# Shaping an antibody against a DUF952 protein

The target is a DUF952 domain-containing protein from Chloroflexota. Its binding site is a patch of strands and loops that mixes hydrophobic and charged side chains. All structures and changes in binding described here are computed rather than measured.

Target sequence: MEGSKGYTNMATIFHIAPKDKWKRSSSRGQYTEESLQSEGFIHCSTAEQVVDTANKHFKGQSGLVLLKIDTSDIVSVIAYEANRDSGETYPHIFGPINHDAIKEVIEFPASSDGTFSLPSTLET

The binder is an antibody Fv, with its heavy chain (HC) and light chain (LC) each numbered sequentially.

Starting design: VH: QVQLKESGPGLVAPSQSLSITCTVSGFSLNIPFINWIRQPPGKGLEWLGMIVNIDVKRYNSALKSRLSITKDNSKSQVFLKMNSLQTDDTARYYCARRELIGNIINGFAYWGQGTLVTVSA VL: DIQMTQTTSSLSASLGDRVTISCRASHDLNKFLNWYQQKPDGTLKLLIYYADNLASGVPSRFSGSGSGTDYSLTISNLEQEDVATYFCQQGFDSPSTFGGGTKLEIK

At the start, HC Phe33, Val52 and Val56 gather around target Phe94, while HC Arg58 and Arg98 form salt bridges with target Glu81. The LC meets the target from Ala82 to Thr89.

## Around target Phe94 and Arg84

Do HC N53W, HC N103I and LC F92D strengthen the hold on the target? No, predicted binding gets far weaker. Originally, HC Asn53 hydrogen-bonds to the backbone of target Phe94, HC Asn103 grazes target Tyr7, and LC Phe92 rests on target Ala82 and Arg84. The mutant has no reliable pose, and this design alone cannot apportion the blame.

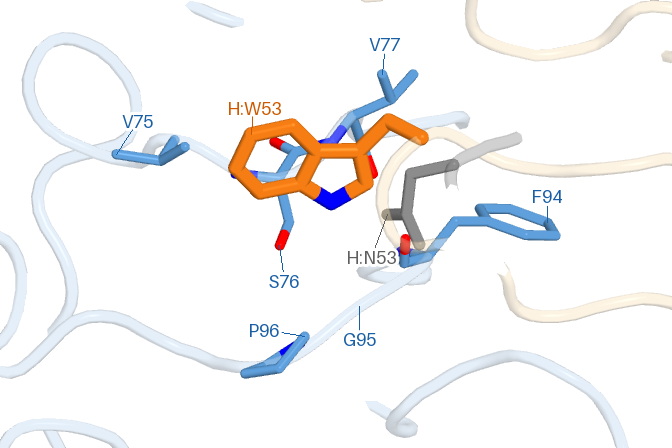
HC N53W overlaid on the earlier pose, with the old side chain gray, the new one orange and target residues, including Val77 and Phe94, blue. Each close-up shows one of several predicted models, with close polar atoms joined by dashes; only those that persist from model to model count as bonds in the text.

LC F92M: keep or toss? Keep; predicted binding improves, making this the current lead. Methionine only brushes target Ala82, Asn83, Arg84 and Gly87, but the pose shifts and LC His27 gains a hydrogen bond to target Arg84. Replacing a rigid ring with a flexible, nonpolar chain may let the loops settle together.

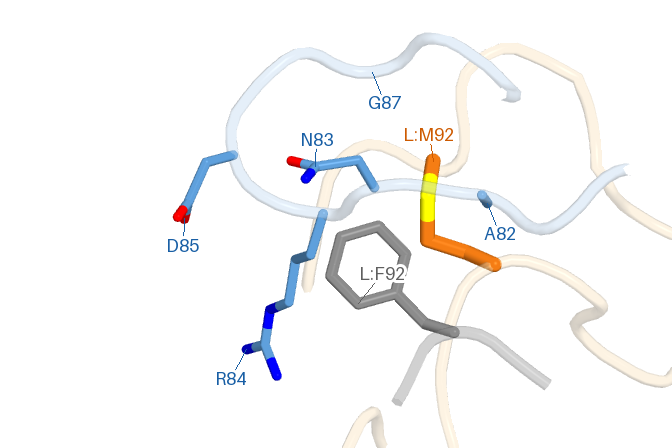
LC F92M beside target Ala82, Asn83, Arg84 and Gly87.

What would you expect from HC N103I, HC I104F and LC M92Q? Expect weaker binding. HC residue 103 trades faint contact with target Ile78 through Tyr80 for faint contact with Tyr7, and HC residue 104 has no steady partner either way. LC Gln92 hydrogen-bonds to the backbone of target Arg84, but in the shifted pose LC His27 loses that arginine and LC Asn30 loses its bond to target Gly87. These losses probably outweigh the gain.

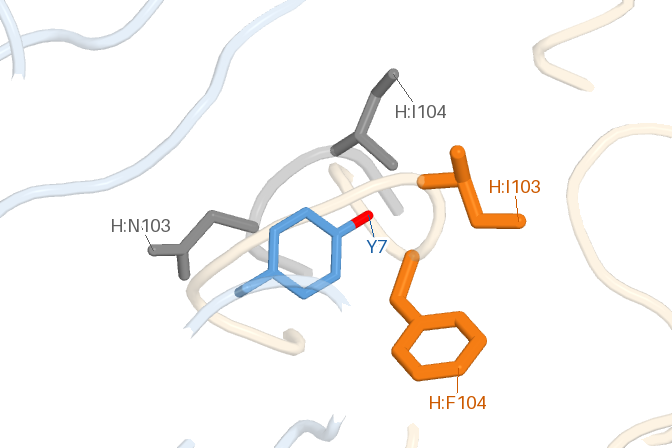
HC N103I and I104F near target Tyr7, with the old binder overlaid on the new pose.

Does HC F33S cost anything in binding? Yes, the predicted loss is large. HC Phe33 lies against target Val77, Ala79 and Phe94, whereas the serine design finds no dependable pose. A small polar side chain presumably cannot cover this hydrophobic patch.

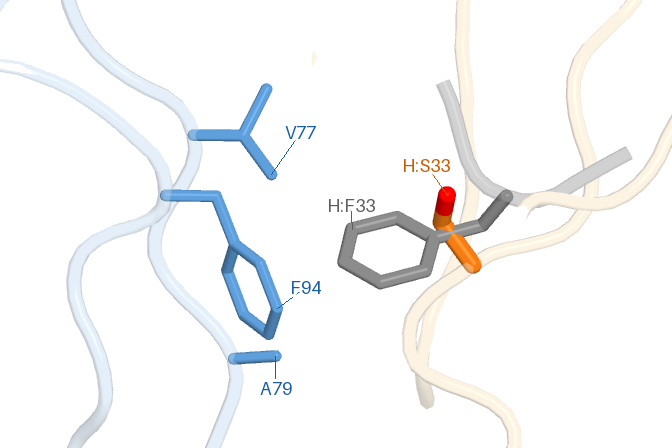
HC F33S beside target Val77, Ala79 and Phe94.

Do HC V52A, HC I104L and LC Y50D tighten the grip? No, modelled binding is far weaker, and the pose becomes uncertain. Of the original residues, only HC Val52 has a steady contact, with target Phe94. Shortening it may leave a gap, though the other mutations could also contribute.

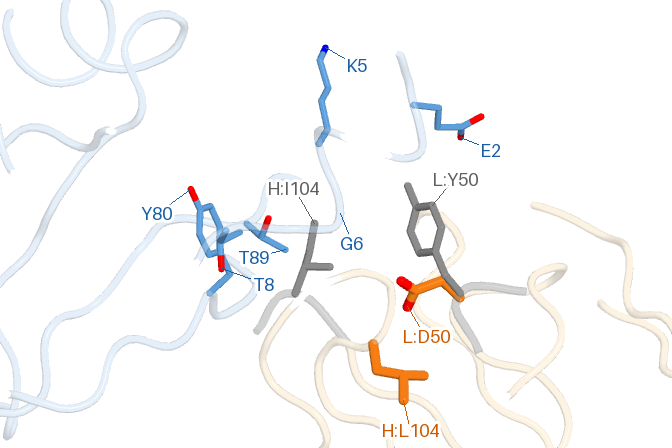
HC I104L and LC Y50D overlaid on the earlier pose, near target Glu2, Tyr80 and Thr89.

LC M92D: keep or toss? Toss; predicted binding worsens sharply. Methionine's light contacts around target Arg84 give way to an unresolved pose. An acid near an arginine looks attractive, but the cost of stripping water from aspartate may exceed any reward here.

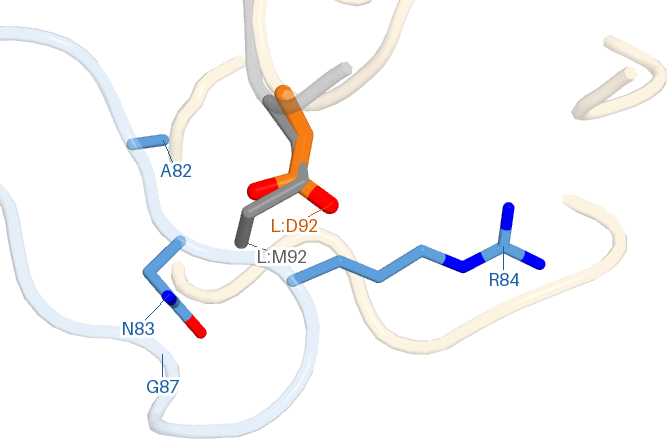
LC M92D overlaid on the earlier pose, beside target Ala82, Asn83, Arg84 and Gly87.

What should happen with HC V52F, V56F and R58H? Expect much weaker binding. In the current lead, both valines touch target Phe94 and the arginine pairs with target Glu81; the mutant cannot be placed reliably. Crowding by the new rings and loss of the salt bridge are both plausible causes.

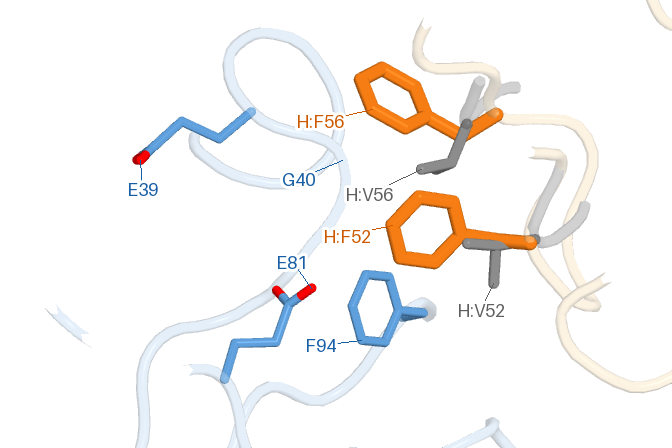
HC V52F and V56F overlaid on the earlier pose, near target Glu39, Gly40, Glu81 and Phe94.

Does HC R58P cost any binding? Yes, a great deal is predicted to be lost. Proline cannot replace the salt bridge to target Glu81, and no convincing pose emerges. The missing charge probably matters, although proline may also distort the backbone.

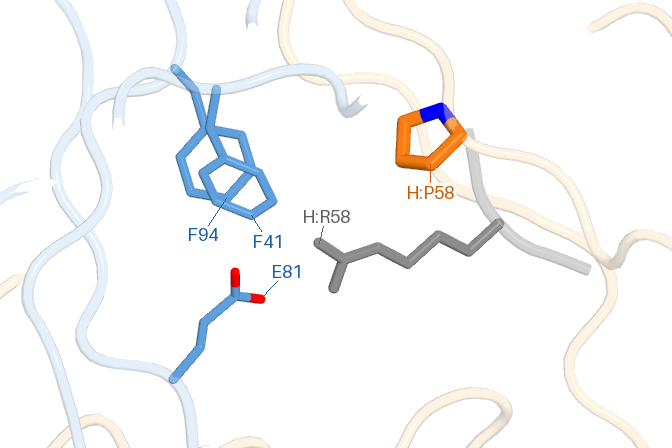
HC R58P beside target Phe41, Glu81 and Phe94.

## The third HC loop

Does HC G102N strengthen the hold? Yes, predicted binding improves, and this design, which retains LC F92M, becomes the current lead. Glycine skims target Tyr7, Thr8 and Tyr80, while asparagine has no steady partner, so the contacts do not explain the gain.

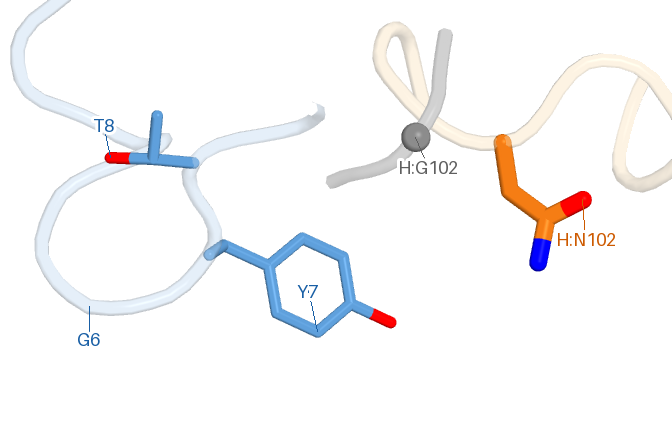
HC G102N near target Gly6, Tyr7 and Thr8.

## The target loop from Arg84 to Gly87

LC D93S: keep or toss? Toss; on its own it makes predicted binding far worse. Aspartate lies against target Arg84 and forms a salt bridge with it, while serine scarcely reaches it and the pose moves. With its present set of contacts, the current lead seems to depend on that charge pair.

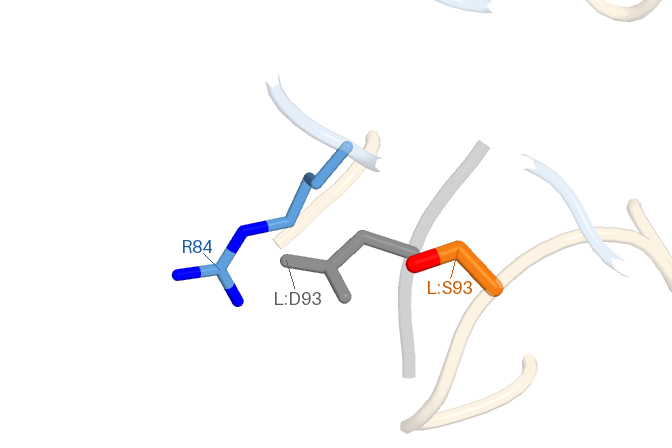
LC D93S beside target Arg84.

What would you expect from LC N30H? Expect roughly unchanged binding, so the current lead stands. Asparagine touches target Gly87 and hydrogen-bonds to its backbone. Histidine bonds instead to the backbone of target Asp85 and Ser86 while resting on Ser86 and Gly87, apparently an even trade.

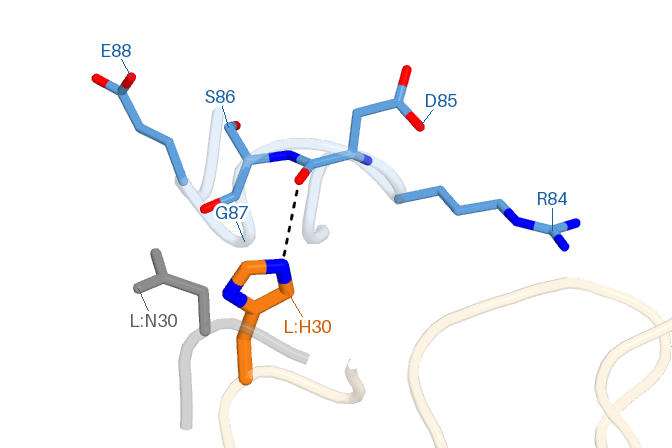
LC N30H beside target Asp85, Ser86 and Gly87.

Does LC N30T cost anything? No, modelled binding holds about level, and the mutation is not carried forward. Despite a shifted pose, threonine preserves asparagine's packing and backbone hydrogen bond at target Gly87. The position seems to accept various polar side chains.

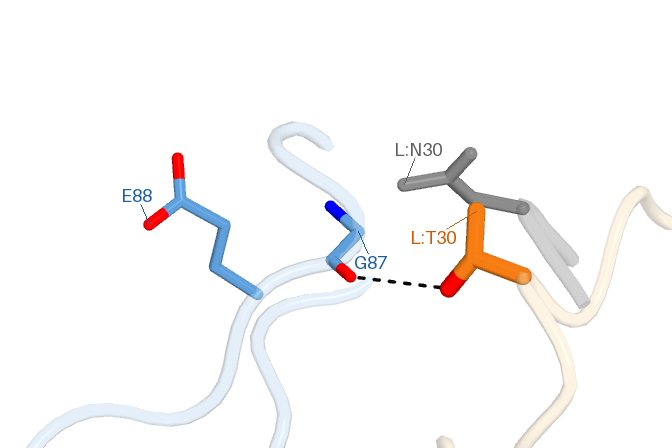
LC N30T beside target Gly87 and Glu88.

## Across the HC and LC loops

Does HC S28Y strengthen binding? No, the prediction stays roughly where it is, and the current lead is unchanged. Neither serine nor tyrosine steadily engages the target, which probably explains the indifference.

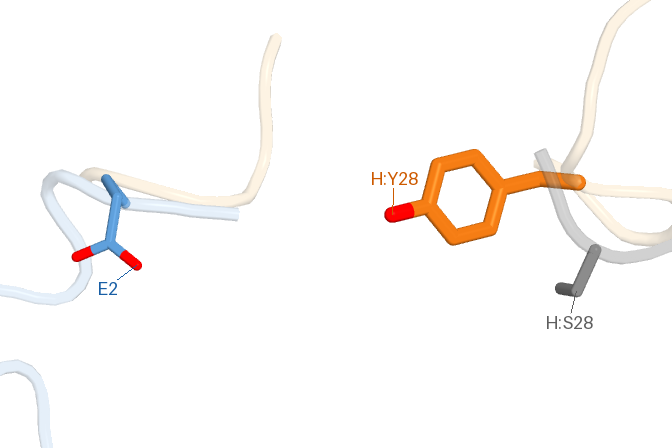
HC S28Y with target Glu2.

HC S28D, HC L100F and LC M92W: keep or toss? Toss; computed binding is far worse. HC residue 28 still lacks a steady partner, while HC residue 100 goes from grazing target Val77 through Ala79 to leaning on Val77. LC residue 92 leaves target Arg84 for Ala82 and Gly87.

As the pose shifts, HC Val52 and Val56 gain contact with target Gly40 and Glu39, respectively. However, HC Asn53 loses its bond to target Phe94, LC His27 its packing on target Arg84, and LC Phe32 its packing on target Ala82. The larger rings may push the binder out of register, but no mutation is tested alone.

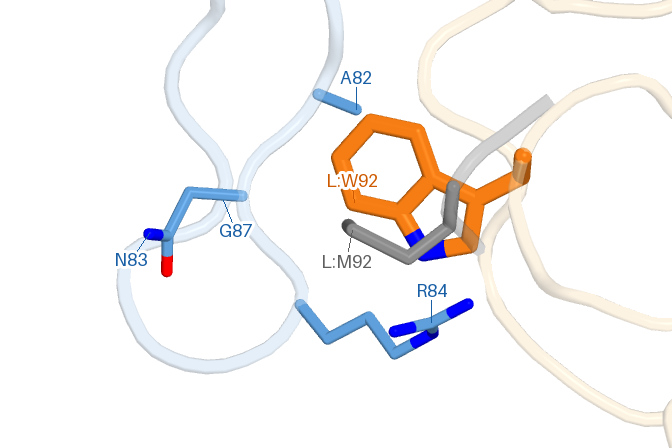
LC M92W beside target Ala82, Asn83, Arg84 and Gly87.

What would you expect from HC V56A, LC N30H and LC D93S? Expect stronger binding; all three enter the current lead. HC Ala56 keeps valine's contact with target Phe94 but releases Gly40. LC His30 again moves the backbone bonding from target Gly87 to Asp85 and Ser86, and LC Ser93 gives up the salt bridge to target Arg84.

In the shifted pose, HC Arg58 gains a hydrogen bond to the backbone of target Glu39, and HC Ile104 settles on target Tyr80 and Thr89. These contacts may offset the lost charge pair. In the single-mutation predictions, LC D93S is very harmful and LC N30H neutral, while HC V56A is never tried alone, so the credit belongs to the combination.

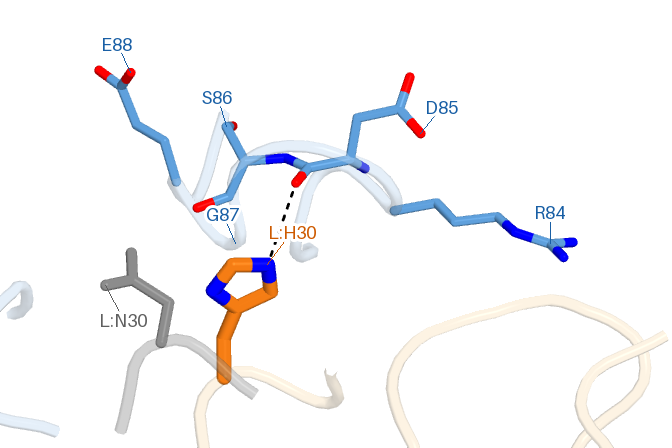
LC N30H beside target Arg84 through Glu88.

## The interface as a whole

The best design carries HC V56A and G102N with LC N30H, F92M and D93S. It is predicted to bind far better than the start, with a confidently modelled interface.

Final design: VH: QVQLKESGPGLVAPSQSLSITCTVSGFSLNIPFINWIRQPPGKGLEWLGMIVNIDAKRYNSALKSRLSITKDNSKSQVFLKMNSLQTDDTARYYCARRELINNIINGFAYWGQGTLVTVSA VL: DIQMTQTTSSLSASLGDRVTISCRASHDLHKFLNWYQQKPDGTLKLLIYYADNLASGVPSRFSGSGSGTDYSLTISNLEQEDVATYFCQQGMSSPSTFGGGTKLEIK

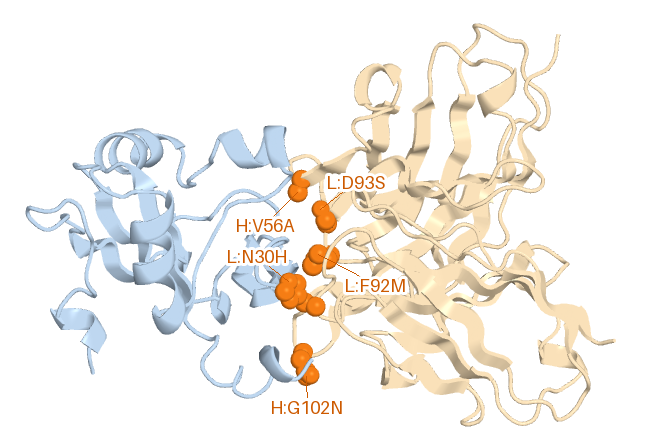
The final complex, with the target pale blue, the binder pale orange and mutated side chains as orange spheres.

The predictions favor hydrophobic cover over target Val77, Ala79 and Phe94, with an aromatic ring at HC 33 and compact side chains at HC 52 and 56. They also favor keeping HC Arg58 opposite target Glu81 and HC Asn53 at the backbone of target Phe94. In the final model, HC Asn103 and Ile105 add backbone hydrogen bonds to target Tyr80, against which HC Ile104 rests.

Along the target's Arg84 loop, the predictions favor flexible, nonpolar methionine at LC 92 and hydrogen-bonding side chains at LC 27 and 30. They disfavor serine at HC 33, proline at HC 58, aspartate at LC 92 and, less certainly, combinations that add bulky rings at existing contacts. Serine at LC 93 fares well only alongside other mutations, so that salt bridge is best kept unless new contacts make up for it.